# Mutating an antibody Fv against ThiS

The binder covers a stretch of β-sheet and the glycine-rich C-terminal tail of ThiS, a thiamine biosynthesis protein from Bacillales. All structures and effects on binding described here are computed predictions, not measurements.

Target sequence: MGKTIDLNGKSYSVVPEVETVQQLLEHLELGNRILIVEKNKEILQKDSYDAPIMDRDQIEIIHFVGGG

Starting Fv: VH: QVQLVQSGAEVKKPGSSVKVSCKASGGSLSKLIISWVRQAPGQGLEWMGWILSVLGETNYAQKFQGRVIITADESSNTAYMELNSLKSEDTAVYYCAKGIETIDEELGIVVVQAFDIWGQGTMVTVSS VL: DIVLTQTPLSLPVSLGDQASISCRSSQSLVRSDGSIALHWYLQKPGQSPKLLIYKGSSRFSGVPDRFSGSGSGTDFTLKISRVEAEDLGVYFCSQNLDDVPPTFGAGTKLELK

Binder residues carry HC or LC for the heavy or light chain, and residues without a prefix belong to ThiS. Numbering is sequential along each chain, not by an antibody scheme.

In the starting design, which is the first lead, CDR-H1 and CDR-H2 cover a hydrophobic patch formed by I34, I36, I43 and F64. CDR-H3 pairs with the backbone of H63 and V65, and CDR-L3 lies beside the tail.

## 1. LC V100→Y

The predicted binding call for LC V100→Y is no change. In CDR-L3, the valine only grazes G68, while the tyrosine forms a backbone hydrogen bond with it. A bond to the flexible end of the tail may be worth little, and the lead keeps valine.

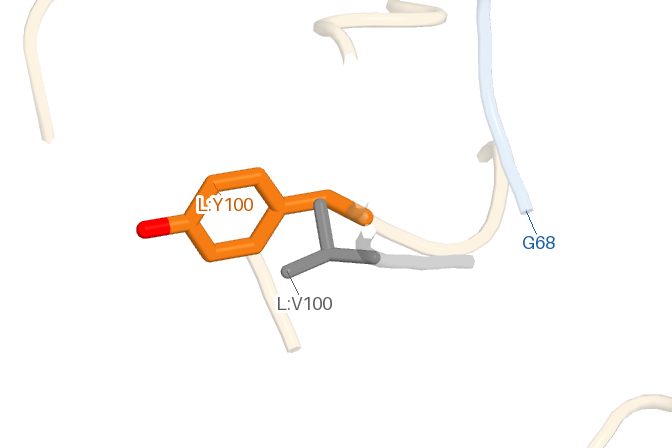
LC V100→Y beside G68, with the old side chain in gray, the new one in orange and the target in blue. In every panel, a dashed line is a polar contact in that particular model; a bond that most other predictions lack is treated as absent in the text.

## 2. HC K31→F + HC V112→P

With HC K31→F + HC V112→P, predicted affinity falls below that of the current lead. The CDR-H1 lysine rests on I36 and forms a salt bridge with E38, and the CDR-H3 valine pairs with the V65 backbone. The variant cannot be placed reliably on ThiS. Either the lost charge or proline's lack of a backbone NH could be responsible.

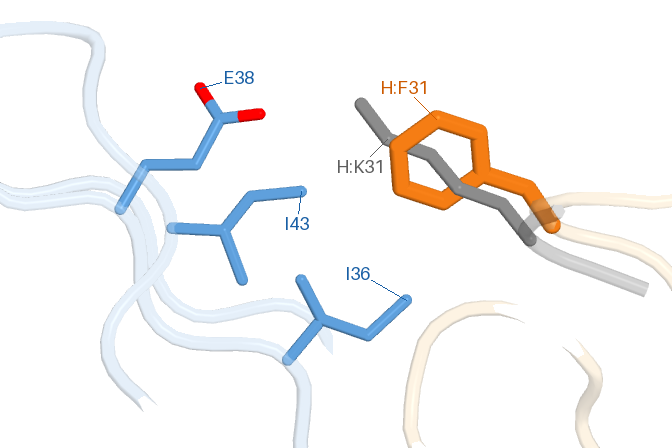
HC K31→F with target I36, E38 and I43.

## 3. HC L55→N + LC R31→K

Relative to the current lead, HC L55→N + LC R31→K is predicted to bind about equally well. In CDR-H2, asparagine trades leucine's packing against I36 and Q45 for a hydrogen bond to the L35 backbone. In CDR-L1, lysine gives up arginine's faint contact with G66. These and small packing changes elsewhere seem to cancel, and neither mutation is kept.

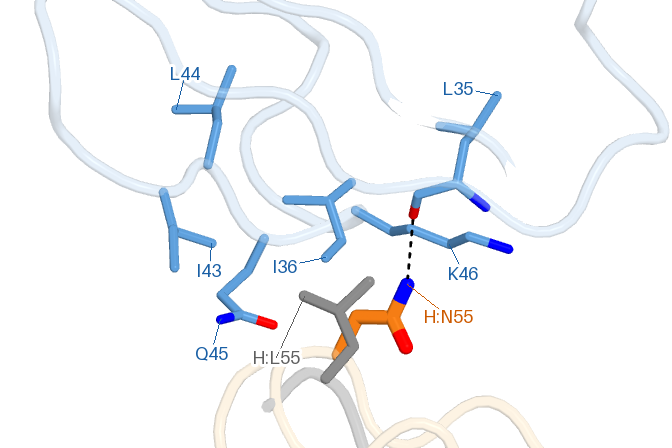
HC L55→N among target residues including L35, I36 and Q45.

## 4. HC L52→I

The modelled call for HC L52→I is a loss of binding. This CDR-H2 leucine sits against I36 and F64, and the isoleucine variant has no dependable bound structure. The two side chains match in size and hydrophobicity, which suggests that the site is sensitive to where they branch.

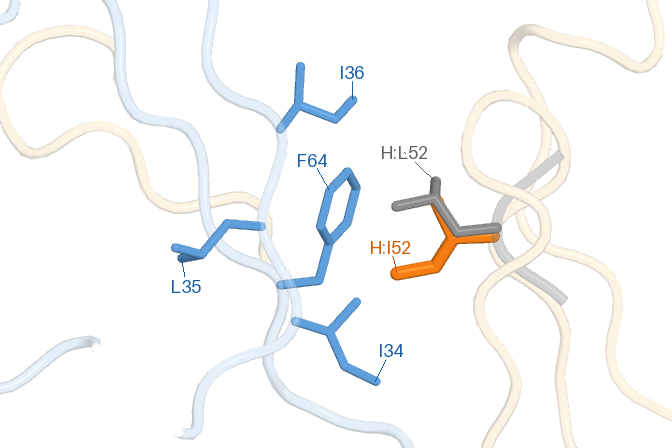
HC L52→I with target I34, L35, I36 and F64.

## 5. HC V110→K + LC P102→T

With HC V110→K + LC P102→T, predicted affinity rises above that of the current lead. The CDR-H3 valine pairs with the backbone of H63 and V65 and leans on F64. The lysine pairs with I61 and H63 instead, lies against I62 and forms a salt bridge with E60. The pairing thus slides two residues along the target strand, while HC E106 loses K10 and HC G108 loses its bond to H63.

In CDR-L3, threonine only brushes the tail, as proline does. Lysine, with a nonpolar stem for I62 and a charged tip for E60, offers a plausible explanation, but neither mutation is tested alone. Both are carried forward.

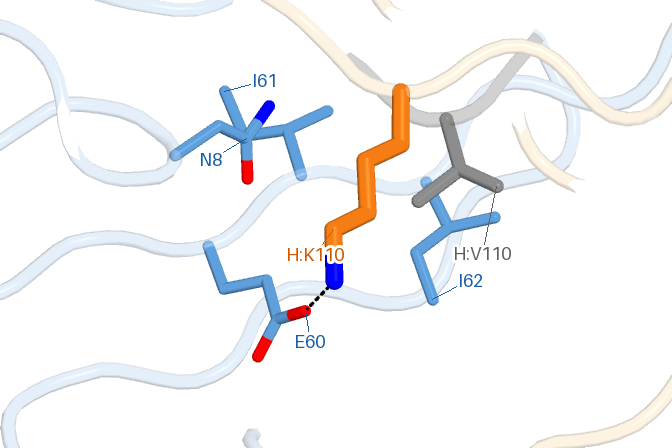
HC V110→K with target N8, E60, I61 and I62, the old binder laid onto the new pose.

## 6. LC D98→H + LC P101→E

Relative to the current lead, LC D98→H + LC P101→E makes a poorer predicted binder. In CDR-L3, histidine replaces aspartate's packing against V65 with a backbone bond to G66, and glutamate loses proline's light touch on G67 and G68. LC D99 gains tail contacts, so added contacts alone do not ensure a better outcome.

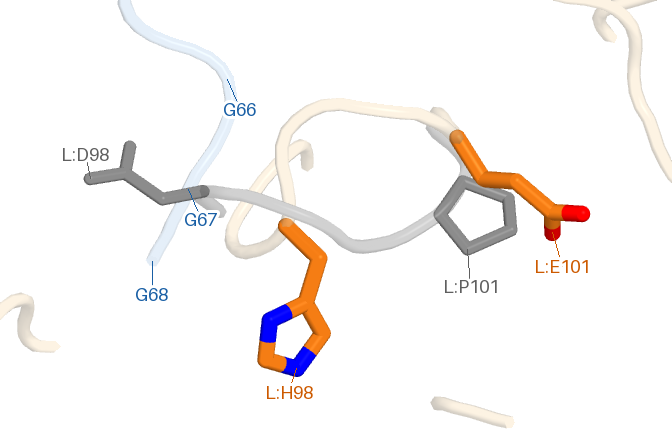
LC D98→H + LC P101→E with target G66, G67 and G68, the old binder laid onto the new pose.

## 7. HC L52→Y + LC D99→Y

The computed binding call for HC L52→Y + LC D99→Y is a large loss. In the lead, the leucine contacts I36 and F64, while the CDR-L3 aspartate hardly reaches G68. No trustworthy complex emerges for the variant. A bulky tyrosine may fit the hydrophobic patch badly, though the two effects cannot be separated.

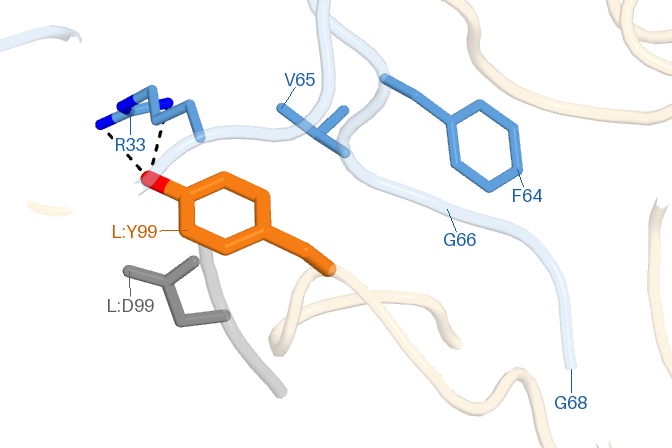
LC D99→Y with target R33, F64, V65, G66 and G68.

## 8. HC L52→A + HC I109→R

With HC L52→A + HC I109→R, expected affinity decreases from the current lead. Alanine removes most of the side chain that meets I36 and F64. Arginine puts a charge where the CDR-H3 isoleucine nestles against L30, I61 and H63. Either could spoil hydrophobic packing, but the variant's placement is too uncertain to tell.

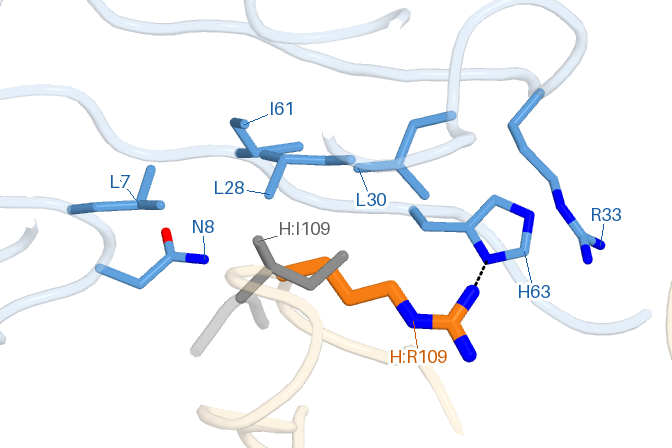
HC I109→R among target residues including L30, I61 and H63.

## 9. LC D98→G + LC D99→N

Compared with the current lead, LC D98→G + LC D99→N is predicted to bind less well. Packing against V65 dwindles to a glancing contact with glycine, and asparagine loses the slight contact with G68. CDR-L3 also sheds negative charge and probably becomes more flexible, either of which may contribute.

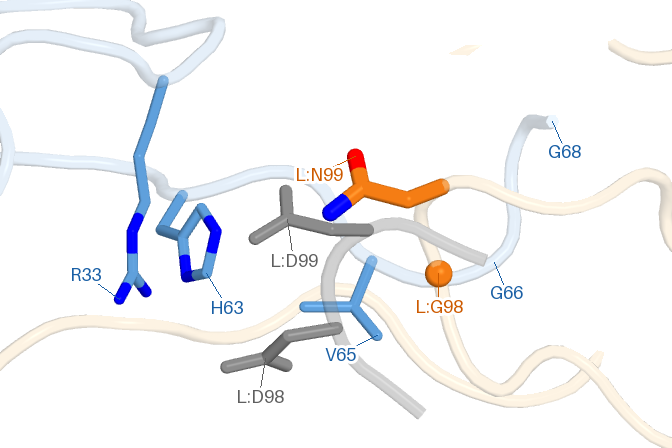
LC D98→G + LC D99→N near target R33, V65, G66 and G68.

## 10. HC I33→W + LC V100→H

The predicted binding call for HC I33→W + LC V100→H is no change. In CDR-H1, tryptophan extends isoleucine's F64 contact to V65 and G66. Histidine keeps valine's backbone bond to G68 but drops the one to G67, and HC L55 takes over from HC L52 against I36. The exchanges appear to balance, and the lead stands.

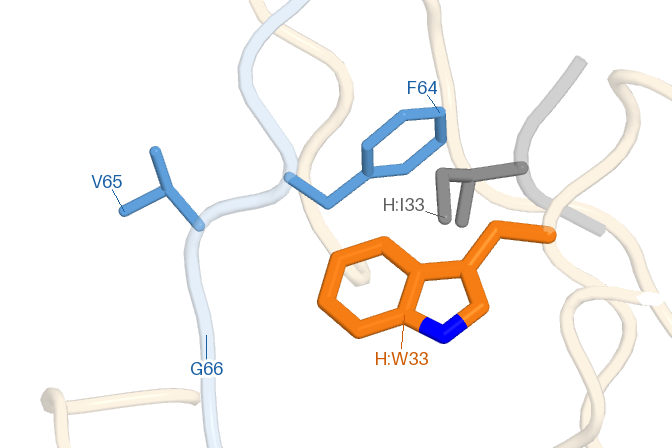
HC I33→W with target F64, V65 and G66.

## 11. HC G108→D

With HC G108→D, modelled affinity drops below that of the current lead. The aspartate keeps glycine's backbone hydrogen bond to N8 and adds packing and a salt bridge with K10. The contacts do not explain the result. Perhaps this part of CDR-H3 needs glycine's backbone freedom.

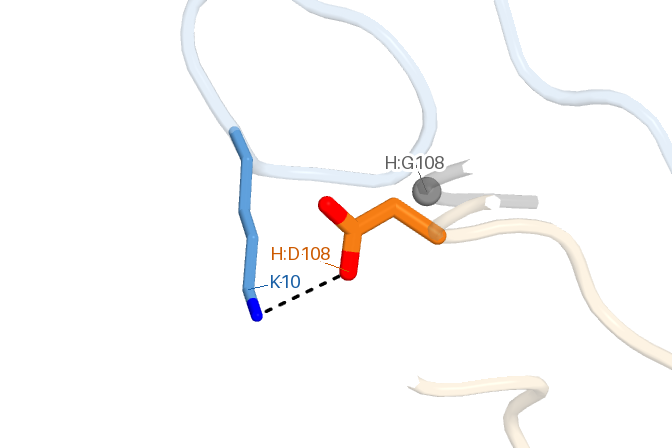
HC G108→D with target K10.

## 12. LC V100→P

Relative to the current lead, LC V100→P gives a weaker predicted binder. In this lead, the valine makes backbone hydrogen bonds with G67 and G68, whereas proline only skims them. Its rigid ring and missing NH probably leave the loop less able to accommodate the tail.

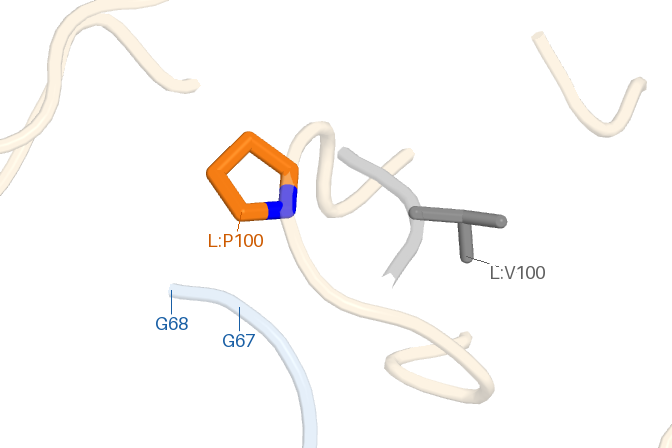
LC V100→P with target G67 and G68, the old binder laid onto the new pose.

## 13. HC V54→Y

The computed call for HC V54→Y is a loss of binding. Both side chains contact I43 from CDR-H2, so the contacts give no clear reason. An aromatic ring may simply be too large for this edge of the patch.

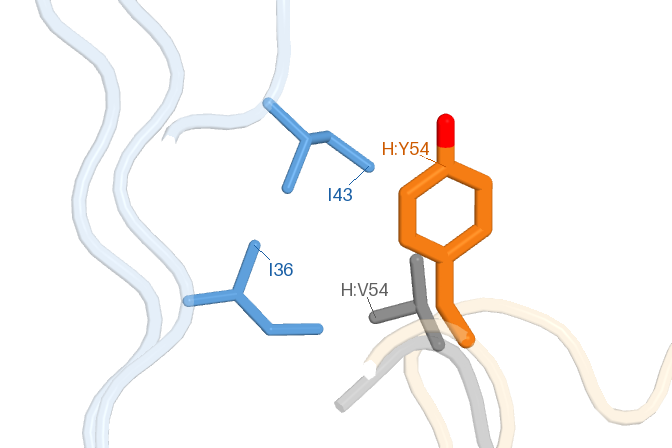
HC V54→Y with target I36 and I43.

## 14. HC I33→L + HC E57→D

With HC I33→L + HC E57→D, predicted affinity climbs far above that of the current lead. Leucine keeps isoleucine's contact with F64, while the shorter aspartate in CDR-H2 gives up the K46 salt bridge and has no stable partner on ThiS.

New hydrogen bonds appear elsewhere: HC W50 to the G67 backbone, the HC E106 backbone to K10, and the HC V112 backbone to that of V65. These conservative mutations may let the surrounding loops settle better, though their separate shares are unknown. Both are carried forward.

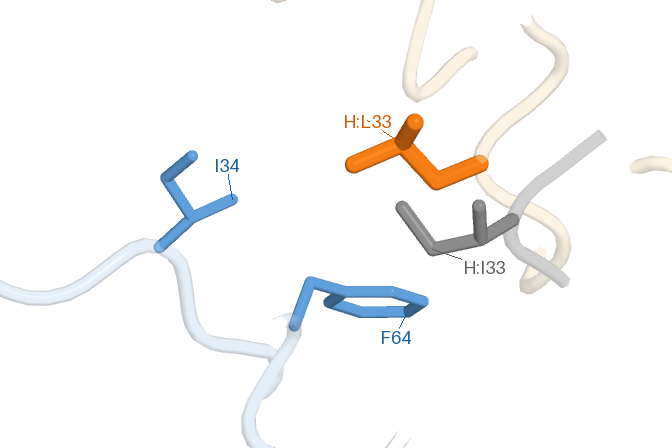
HC I33→L with target I34 and F64.

## 15. HC L52→F + LC L97→I

Relative to the current lead, HC L52→F + LC L97→I is predicted to bind far more weakly. Phenylalanine retains I36 and F64 and also reaches I43, but HC K31 and HC V54 lose I36, and HC W50 loses its bond to G67. In CDR-L3, isoleucine loses leucine's marginal contact with G66 and G67. The ring may crowd out its neighbours, although its effect is not isolated.

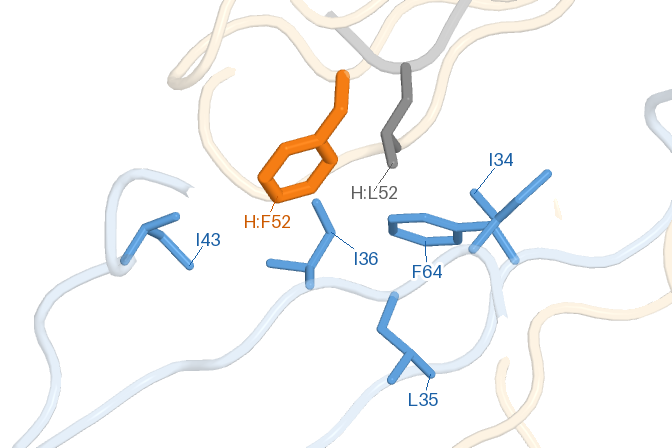
HC L52→F among target residues including I36, I43 and F64.

## 16. HC K31→F + HC V111→H

The modelled binding call for HC K31→F + HC V111→H is a large loss. Phenylalanine contacts I36 and I43 but cannot replace lysine's salt bridge with E38. In CDR-H3, histidine, like valine, scarcely meets H63 and V65. That loop nevertheless loses its E60 salt bridge and contacts with K10 and L28. Losing both charge pairs is a plausible cause.

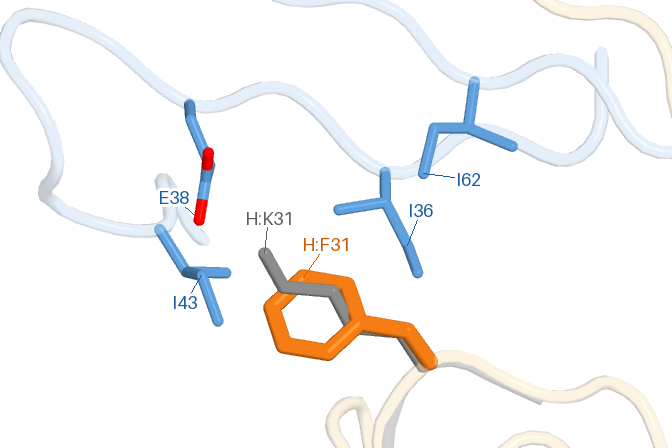
HC K31→F with target I36, E38, I43 and I62.

## 17. LC V100→Y

With LC V100→Y, predicted affinity increases over the current lead. Valine now touches the tail only lightly, and so does tyrosine. The benefit seems indirect: framework residue HC W47 gains packing against G67, and HC V111 and LC N96 against V65, although HC E106 loses its bond to K10. The mutation is kept. Its neutral result in variant 1 suggests that its value depends on the mutations adopted in between.

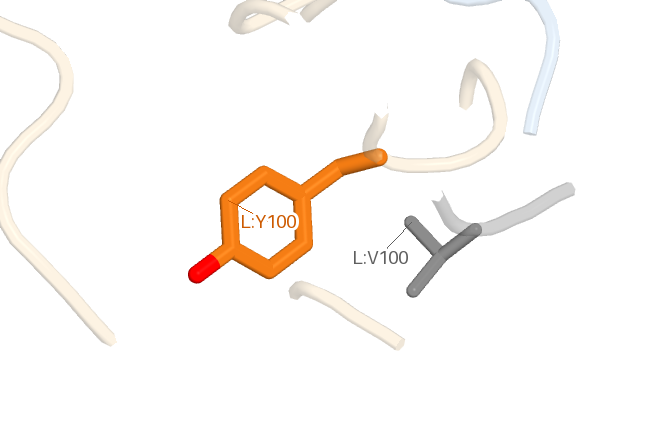
LC V100→Y, with no target residue close enough to be drawn.

## 18. HC V54→Y + LC D98→V

Compared with the current lead, HC V54→Y + LC D98→V makes a far poorer predicted binder. Tyrosine exchanges I36 packing and a backbone hydrogen bond to Q45 for contact with I43. The new LC valine stays against R33 but lacks aspartate's backbone bond to G66. Packing against L30, V65 and G67 is also lost elsewhere, apparently outweighing new contacts by HC K31 and HC E106.

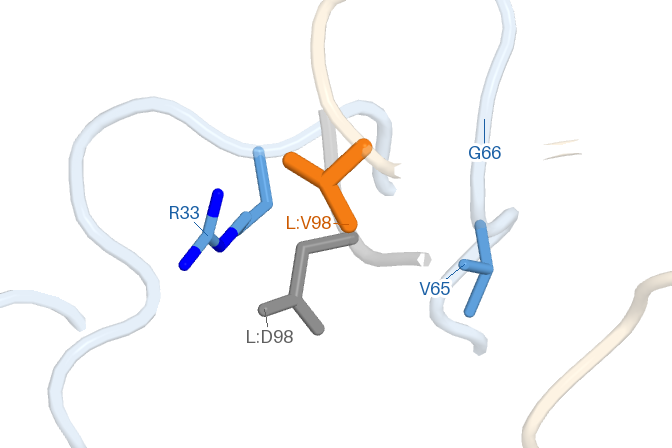
LC D98→V with target R33, V65 and G66.

## The final design

Variant 17 is the best design overall and is predicted to bind far better than the starting Fv. It carries HC I33→L + HC E57→D + HC V110→K + LC V100→Y + LC P102→T, and its interface is modelled with confidence.

Final Fv: VH: QVQLVQSGAEVKKPGSSVKVSCKASGGSLSKLLISWVRQAPGQGLEWMGWILSVLGDTNYAQKFQGRVIITADESSNTAYMELNSLKSEDTAVYYCAKGIETIDEELGIKVVQAFDIWGQGTMVTVSS VL: DIVLTQTPLSLPVSLGDQASISCRSSQSLVRSDGSIALHWYLQKPGQSPKLLIYKGSSRFSGVPDRFSGSGSGTDFTLKISRVEAEDLGVYFCSQNLDDYPTTFGAGTKLELK

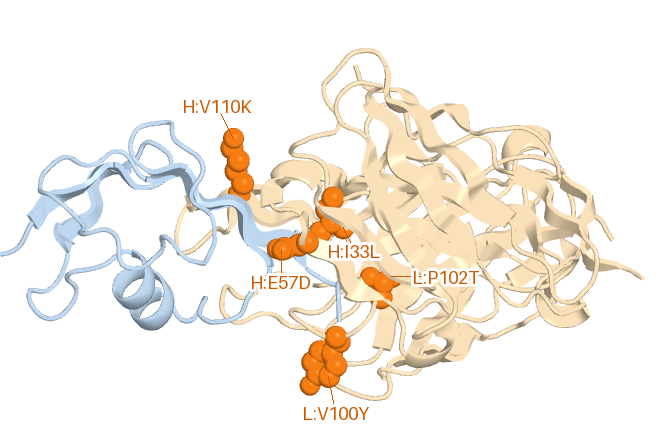
The final complex, with ThiS in pale blue, the Fv in pale orange and the side chains that differ from the start as orange spheres.

## What ThiS wants from a binder

On the patch around I36 and F64, the predictions favor moderately sized aliphatic side chains: HC L33, HC L52 and HC V54. Every variant replacing either of the last two fares worse, although only HC L52→I and HC V54→Y are tested alone.

Along the strand from E60 to V65, they favor backbone pairing through HC K110 and HC V112, with hydrophobic HC I109 against L7, L30 and I61, and glycine retained at HC 108. Lysines at HC 31 and HC 110 complement E38 and E60, whereas salt bridges to K10 and K46 appear dispensable.

At the tail, which offers only backbone, the favored design makes hydrogen bonds through HC W50, HC N59, LC D98, LC D99 and LC T102. Tyrosine at LC 100 helps in this setting.

The predictions argue against aromatic rings at HC 31, HC 52 and HC 54, proline at HC 112 or LC 100, and replacing LC D98, though several of these cautions rest on paired mutations.